The target is a nuclear transport factor 2 family protein from Asticcacaulis.

Target sequence: MSGETELVRRYLRLYRERDRETCAGLLTERFTFTSPNDDHIDKAAYFERCWPPGDTVKRFEVTHIAVTGTVVFVRYLAKWPDQPAFHNVERFSIYNDRIAAIQVYFGAAA

Starting minibinder sequence: SAEPLKPEEIPKLIEAMVELIGEKYRKGEEYSVEEIFDAALKKAGIPKEKLEAYIKKYGQEAAEKIFAQALQEEAEAEQ

Predicted starting complex, target first:
């Protein structure tokens, strides 16, 4: 298991546990987040808009993880309260043992 | 000199990647992006030089999108 995959697994575990402060410490100062809804938003905006309020994630399971250089791809199964379970694919860019970027890929038509 | 992946080759490559990713998942095995591409190219009968030319022409992120698509399609196949 690479150091990059260990970092990403740790981040996702802390995310599942809703440990926002520790998760924020694993991100670089110039961290960006990108999804179909957000284009390269900074760390503060990411935690405001993409870190949902709530005390419990019902289910969060990393099903696939793959590394290439300092990039890690993850597919996970997640379940939030009052919503159907879903899978996401996310690309994590790693820099100096911290996460520099997260990009979310939906199964949109290419 | 090889030509880049053709549009009709990309779905074939993805189909092979979905199968291989699913096999790794069921066995609980880790894998790299390169490992999956290498095996999928062989399975689909596509020379690796075409992927290399595709990356040279369109950039590494274009190949990453192919891999991300395969991960998403594998999720749909497991449901």
């Amino acid at each position: 298991m690479s150091g990059e995959t260990e970092l990403v697994r740790r981040y996702l575990r802390l995310y599942r546990e809703r440990d926002r402060e520790t998760c924020a410490g694993l991100l670089t100062e110039r961290f960006t987040f990108t999804s179909p809804n957000d284009d390269h938003i900074d760390k503060a905006a990411y935690f405001e808009r993409c870190w949902p309020p709530g005390d419990t994630v019902k289910r969060f399971e990393v099903t696939h993880i793959a590394v290439t250089g300092t990039v890690v791809f993850v597919r996970y199964l997640a379940k939030w309260p009052d919503q159907p379970a879903f899978h996401n694919v996310e690309r994590f860019s790693i820099y100096n043992d911290r996460i520099a970027a997260i990009q979310v890929y939906f199964g949109a038509a290419a | 000199s090889a030509e880049p992946l053709k549009p009709e080759e990309i779905p074939k490559l993805i189909e092979a990647m979905v199968e291989l990713i699913g096999e790794k998942y069921r066995k609980g095995e880790e894998y790299s992006v390169e490992e999956i591409f290498d095996a999928a190219l062989k399975k689909a009968g596509i020379p690796k030089e075409k992927l290399e030319a595709y990356i040279k022409k369109y950039g590494q992120e274009a190949a990453e999108k192919i891999f991300a698509q395969a991960l998403q399609e594998e999720a749909e196949a497991e449901q």

All structures and binding outcomes described here are computed predictions, not measurements.

## Trial 1: L71Q+E78Q

The starting minibinder is the first working design. Its L71, in helix 4, rests against target H64 and V89 and hydrogen bonds through its backbone to target R75, while its loop residue E78 has no lasting contact. The predicted binding outcome for L71Q+E78Q, compared with the working design, is a large loss.

The variant cannot be placed reliably on the target and is dropped. A polar amide replacing a packed leucine is the likelier cause, though the substitutions are not tested separately.

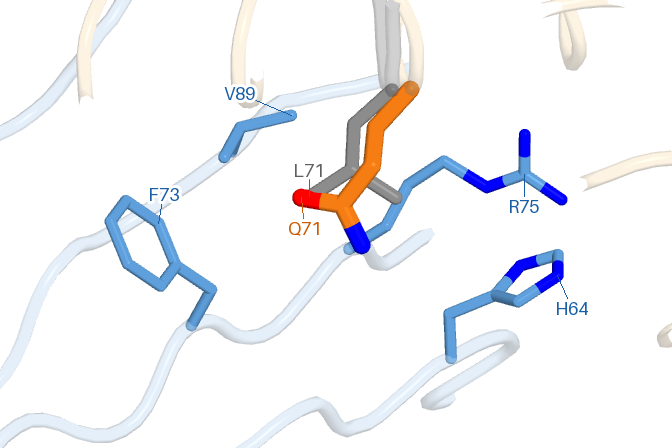
L71Q, with the old side chain in gray, the new one in orange, and target H64, F73, R75 and V89 in blue. Here and below, any dashes link polar atoms that lie close in one sampled model; the text goes by what most predictions agree on, which may be fewer bonds.

## Trial 2: E30S+Y31D+A75V

In the binder's loops, E30 touches target M1, Y31 lies against target H64 and A66, and A75 meets target R75 and H87. With E30S+Y31D+A75V, the binder is expected to bind about as tightly as before.

Binder S30 hydrogen bonds to the backbone of target I65, and D31 pairs its backbone with that of target V67. Binder V75 keeps only target H87, while Q72 picks up target V89. New hydrogen bonds may offset the lost tyrosine packing. The working design is unchanged.

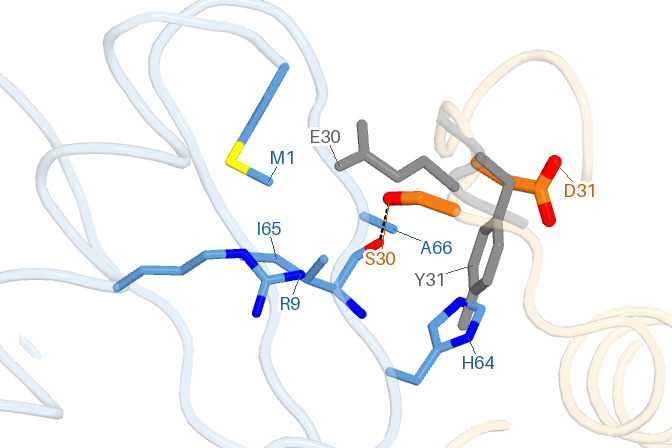
Y31D and E30S beside target M1, R9, H64, I65 and A66.

## Trial 3: L71T

L71T puts a small, polar side chain where the binder's leucine meets target H64 and V89. In this model, it appears to leave the binder far worse at binding the target.

No dependable bound arrangement emerges, so leucine stays. Because this substitution comes alone, it suggests that the site needs more nonpolar surface than threonine offers.

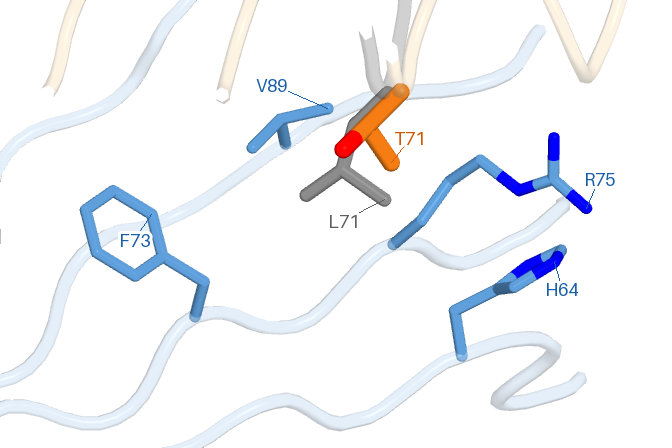
L71T with target H64, F73, R75 and V89.

## Trial 4: Y31F+E61K+E64K

Binder Y31 contacts target H64 and A66. In binder helix 4, E61 has no steady partner, but E64 leans on target F73 and forms a salt bridge with target R91. Relative to the working design, the computed outcome for Y31F+E61K+E64K is a large loss.

The binder's position becomes uncertain, and the set is discarded. Repulsion between the new K64 and target R91 is plausible, although the other substitutions may contribute.

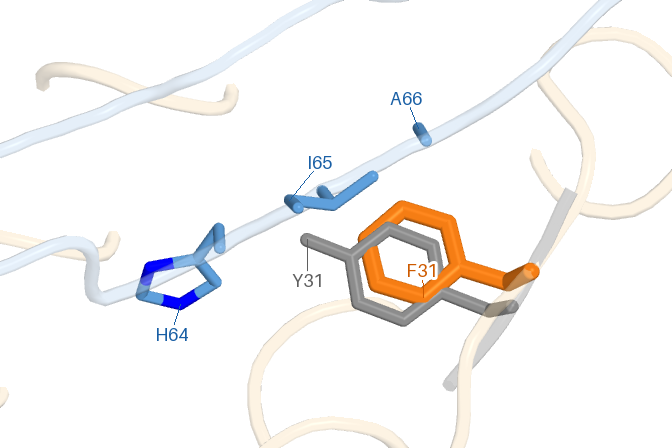
Y31F next to target H64, I65 and A66.

## Trial 5: E30S+L71I

This pair alters binder E30, which touches target M1, and binder L71, which sits against target H64 and V89. With E30S+L71I, the binder is expected to bind less tightly.

The model settles on no convincing complex, and neither substitution is kept. Since E30S was part of a neutral set in trial 2, suspicion falls on the isoleucine.

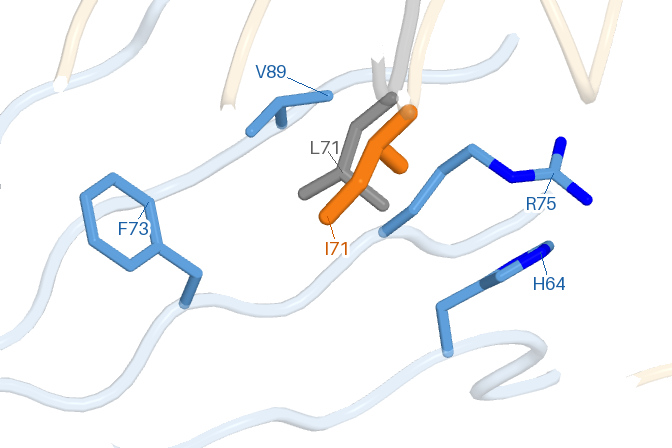
L71I among target H64, F73, R75 and V89.

## Trial 6: L71I

L71I now comes alone, reshaping the binder side chain that faces target H64 and V89. In the model, it appears to make the binder worse at binding.

I71 still reaches both residues and also touches target R75, but its backbone hydrogen bond to R75 is gone. Isoleucine branches closer to the backbone than leucine, which may suit the helix or the site less well. Being hydrophobic is apparently not enough, and L71 remains.

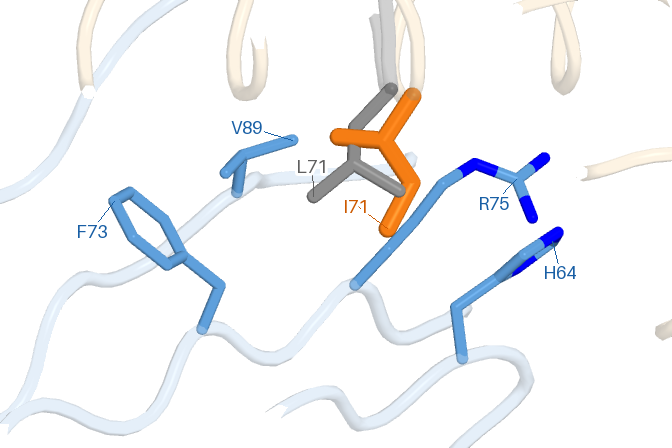
L71I facing target H64, F73, R75 and V89.

## Trial 7: Q72W

Binder Q72, in helix 4, only grazes target H87, V89, Y105, F106 and G107. The predicted outcome for Q72W, set against the working design, is a wash.

The tryptophan lies against target H87, V89, F106 and A108, while binder E74 loses its hydrogen bond to target H64. Extra packing here seems to bring no net benefit, so Q72 is retained.

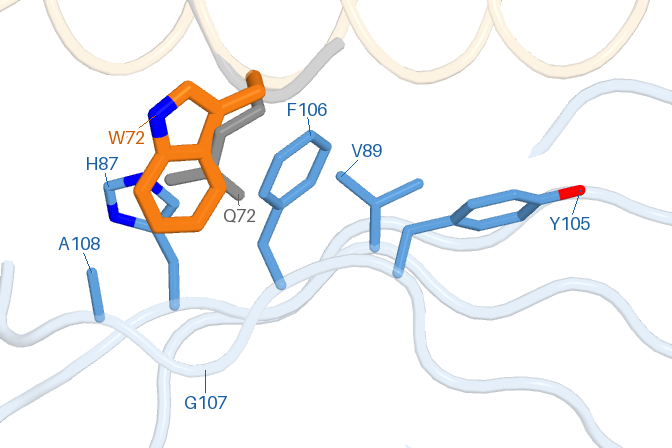
Q72W with target H87, V89, Y105, F106, G107 and A108.

## Trial 8: L71W

L71W places a much larger nonpolar side chain where the binder's leucine touches target H64 and V89. With it, the binder is expected to bind about as tightly.

W71 keeps the leucine's contacts and spreads over target I65, A66, F73, V74 and R75. Elsewhere, binder K27 and G28 gain contacts, but Y25 leaves target T63 and H64, and E74 loses its bond to H64. The ring seems to fit through a rearrangement that costs about what it gains. It is not adopted.

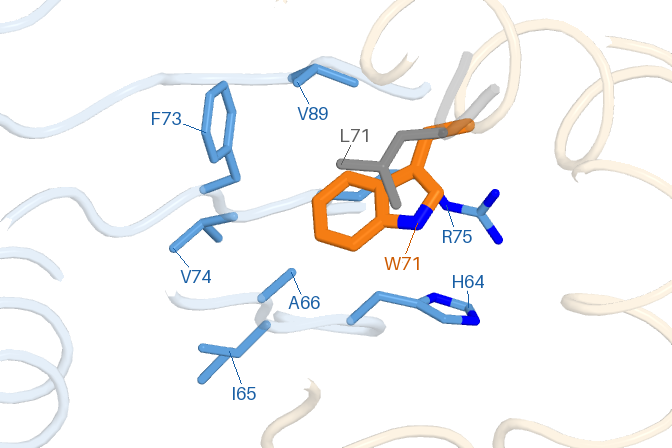
L71W with target H64, I65, A66, F73, V74, R75 and V89.

## Trial 9: F67V

Binder F67, in helix 4, covers target A66 and F73. In this model, F67V appears to weaken binding.

Valine reaches only target F73, and the hydrogen bond from binder E74 to target H64 disappears. The smaller side chain probably cannot span this nonpolar patch, so phenylalanine stays.

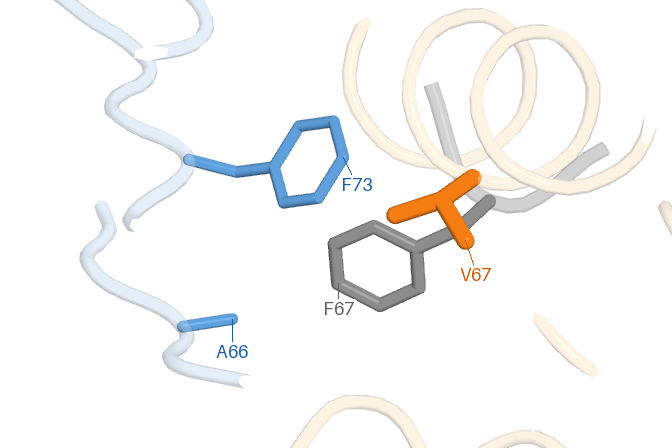
F67V beside target A66 and F73.

## Trial 10: V33F+E64Q

Binder V33, in helix 2, nestles against target A66, T68 and F73 and shares a backbone hydrogen bond with target V67. Binder E64 supplies the salt bridge to target R91. The modelled outcome for V33F+E64Q, compared with the working design, is a loss.

F33 keeps target T68 and F73 but loses A66 and the backbone bond. Q64 preserves its packing, with a hydrogen bond to target R91 replacing the salt bridge. Added bulk, lost charge or both could be responsible, and the pair is set aside.

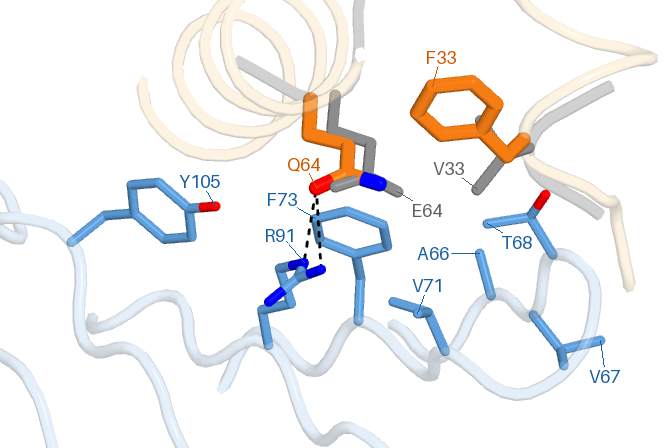
V33F and E64Q near target A66, V67, T68, F73 and R91.

## Trial 11: Y25H+Y31L

Binder Y25, in helix 1, touches target T63 and H64, and the loop residue Y31 touches target H64 and A66. With Y25H+Y31L, the binder is expected to bind more tightly.

H25 stays against target H64. L31 contacts target H64, I65 and A66 and forms a backbone hydrogen bond with the backbone of target V67. Smaller side chains may let the loop settle along this strand, with leucine supplying packing that D31 lacked in trial 2. The credit cannot be divided, and both substitutions enter the working design.

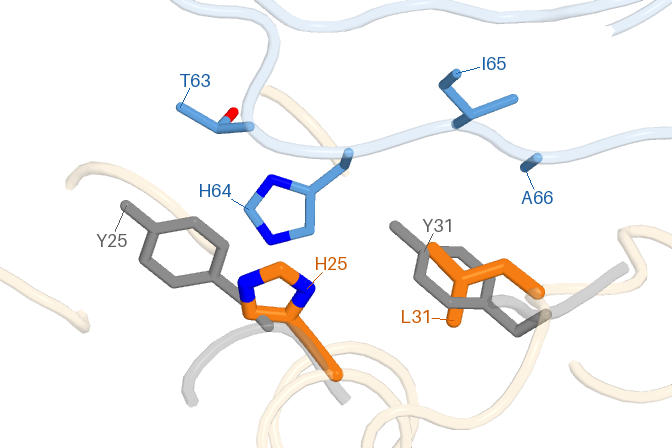
Y31L and Y25H alongside target T63, H64, I65 and A66.

## Trial 12: V33N+A68Y+L71K

In the new working design, V33 contacts target A66, T68 and F73, A68 in helix 4 touches target Y105, and L71 meets target H64 and V89. In this model, V33N+A68Y+L71K appears to leave the binder much worse at binding.

No trustworthy placement is found, and the set is rejected. Polar or charged groups replace nonpolar ones while alanine gives way to a bulky ring, and any of these changes could disrupt the fit.

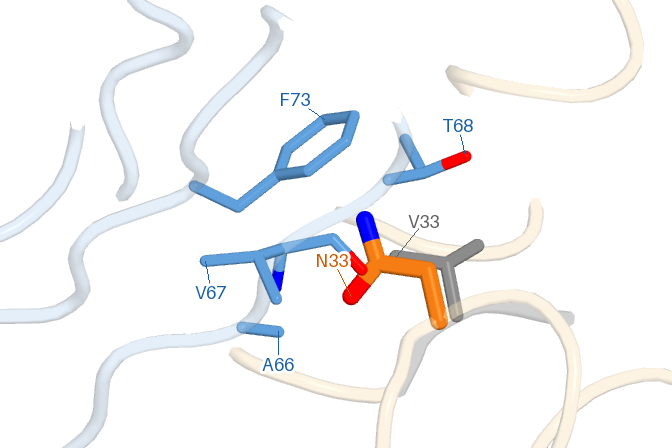
V33N, with the variant laid onto the earlier design's pose, near target A66, V67, T68 and F73.

## Trial 13: F67W+Q79L

Binder F67 rests on target A66 and F73, while the binder's terminal Q79 just brushes target H87. Against the working design, the predicted outcome for F67W+Q79L is a loss.

W67 has the same partners as phenylalanine, and L79 now sits against target H87, so the contacts do not explain the decline. Neither substitution is carried forward.

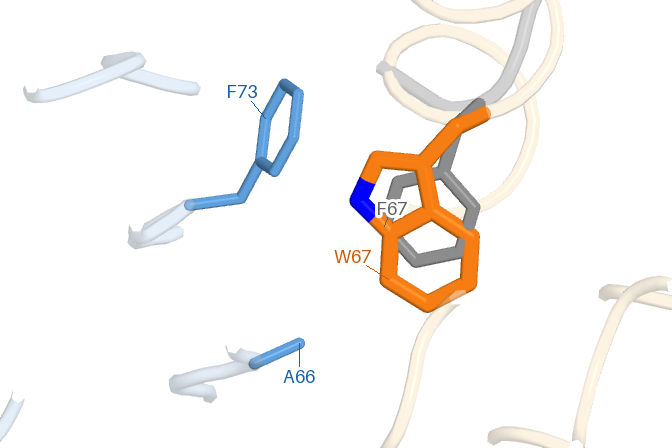
F67W next to target A66 and F73.

## Trial 14: E64L+F67L+A75G

Binder E64 pairs with target R91, F67 covers target A66 and F73, and A75 touches target R75. With E64L+F67L+A75G, the binder is expected to bind far less tightly.

L64 keeps its packing without the salt bridge, L67 loses target A66, and G75 hardly reaches target R75. Among other shifts, binder E61 takes up a salt bridge with target R91, and target F73 trades binder V33 for L71. The lost charge, thinner packing and glycine's flexibility may all contribute. The working design stands.

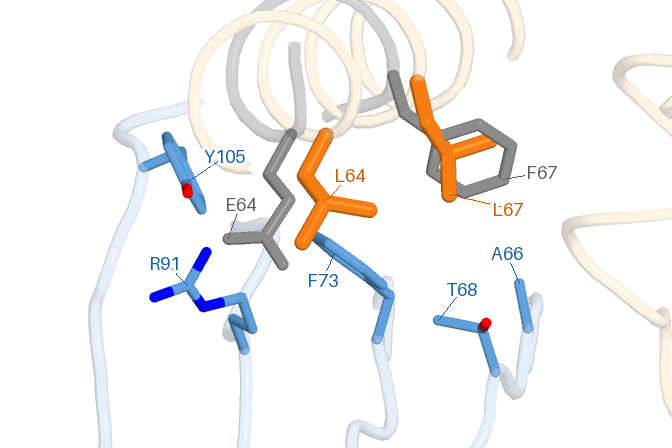
E64L and F67L with target A66, T68, F73, R91 and Y105.

## Trial 15: E74A

Binder E74, in the loop after helix 4, hydrogen bonds to target H64. In this model, E74A appears to leave the binder better at binding the target.

The backbones of binder A74 and Q72 now hydrogen bond to target R75. Binder L71 gains target F73 and Q72 gains target H87, although A75 slips off target R75. Removing the glutamate may let this whole segment seat more closely, which would outweigh the side-chain bond it gave up. E74A joins the working design.

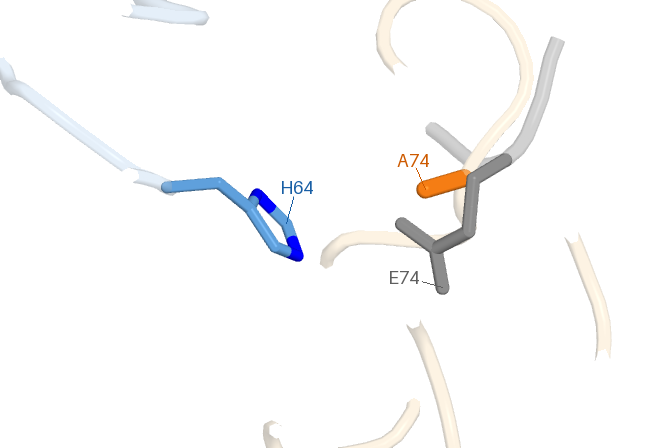
E74A beside target H64.

## Trial 16: L20V+E34N+A75V

Binder L20, in helix 1, has no stable target contact. E34, in helix 2, touches and hydrogen bonds to target T68, and A75 now only skims target H64. The computed outcome for L20V+E34N+A75V, compared with the working design, is a gain.

V20 still has no steady partner, N34 scarcely reaches target T68, and V75 remains marginal at target H64. These contacts offer no explanation for the improvement. All three substitutions are carried forward together.

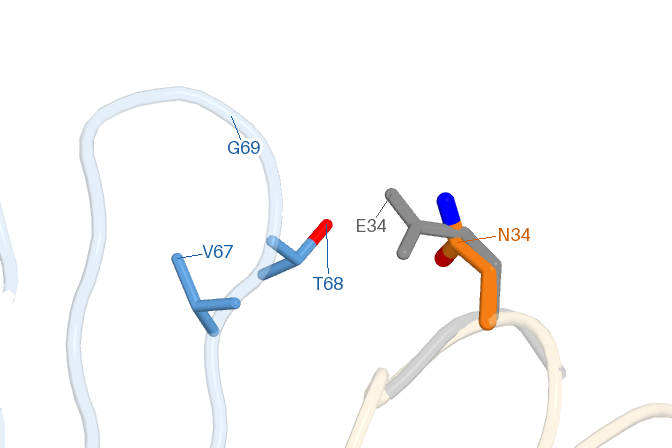
E34N near target V67, T68 and G69.

## Trial 17: L71W

Binder L71 now sits among target H64, F73, R75 and V89, with a backbone hydrogen bond to R75. With L71W in this setting, the binder is expected to bind much less tightly.

Tryptophan again spreads widely, but binder positions 71 and 72 lose their backbone bonds to target R75, and L31 loses target H64 and I65. The substitution that was neutral in trial 8 now seems to disturb a closer fit, showing how an outcome can depend on the surrounding sequence. Leucine is kept.

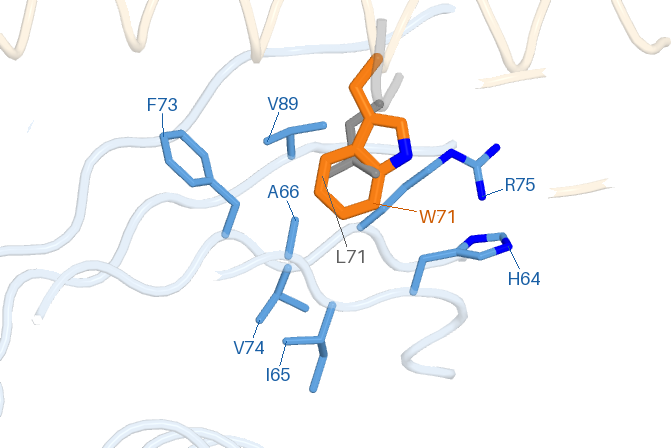
L71W amid target H64, I65, A66, F73, V74, R75 and V89.

## Trial 18: L71E

L71E introduces a negative charge where the binder's leucine contacts target H64, F73, R75 and V89. In the model, it appears to leave the binder far worse at binding.

The complex can no longer be predicted with confidence, and the substitution is dropped. Any attraction to target R75 probably fails to repay the cost of burying a carboxylate beside target F73 and V89.

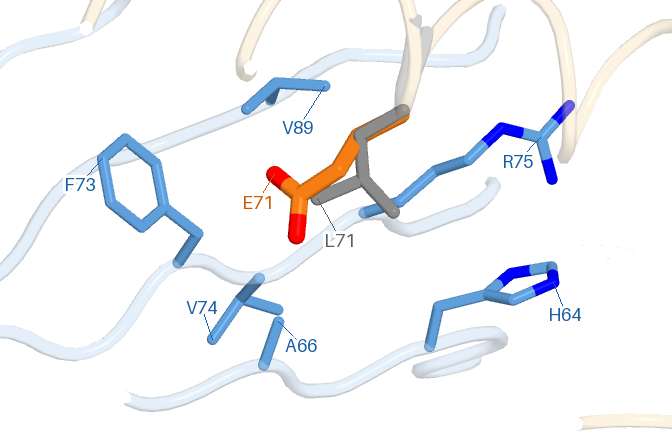
L71E, with the variant laid onto the earlier design's pose, near target H64, F73, R75 and V89.

## The final design and what the target favors

The best design is the working design from trial 16: SAEPLKPEEIPKLIEAMVEVIGEKHRKGEELSVNEIFDAALKKAGIPKEKLEAYIKKYGQEAAEKIFAQALQEAVEAEQ

It carries L20V+Y25H+Y31L+E34N+E74A+A75V, has a confidently modelled interface, and is predicted to bind far better than the starting minibinder.

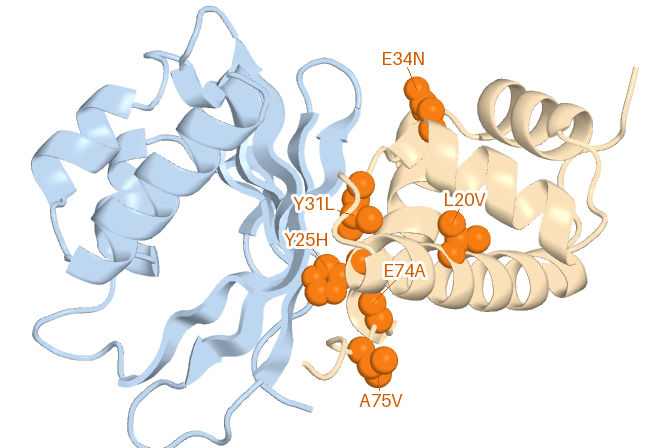
The final complex, with the target in pale blue, the binder in pale orange, and side chains that differ from the start as orange spheres.

The predictions favor a nonpolar core of well-matched size against the target's strands, around H64, A66, F73 and V89. Binder position 71 does best with leucine. Every variant with a polar or charged residue there fares far worse, isoleucine falls short, and tryptophan is tolerated only in the starting sequence. Phenylalanine is favored at binder position 67, where valine loses ground, as do sets containing leucine or tryptophan. Binder V33 and the salt bridge from binder E64 to target R91 also look worth preserving, though both were changed only alongside other residues.

Around that core, the predictions favor compact side chains that allow backbone hydrogen bonds. Binder H25 and L31 together suit the target strand from T63 to V67, with L31 and V33 both bonding to the backbone of target V67. Alanine at binder position 74 goes with backbone bonds to target R75, while binder Q72 lies against target H87, N88, V89 and F106. Binder V20, N34 and V75 are favored as a group, for no evident structural reason.

The predictions argue against making the core polar, giving up the acid that faces target R91, or adding bulk merely to touch more of the target, since no variant with a new tryptophan improves modelled binding.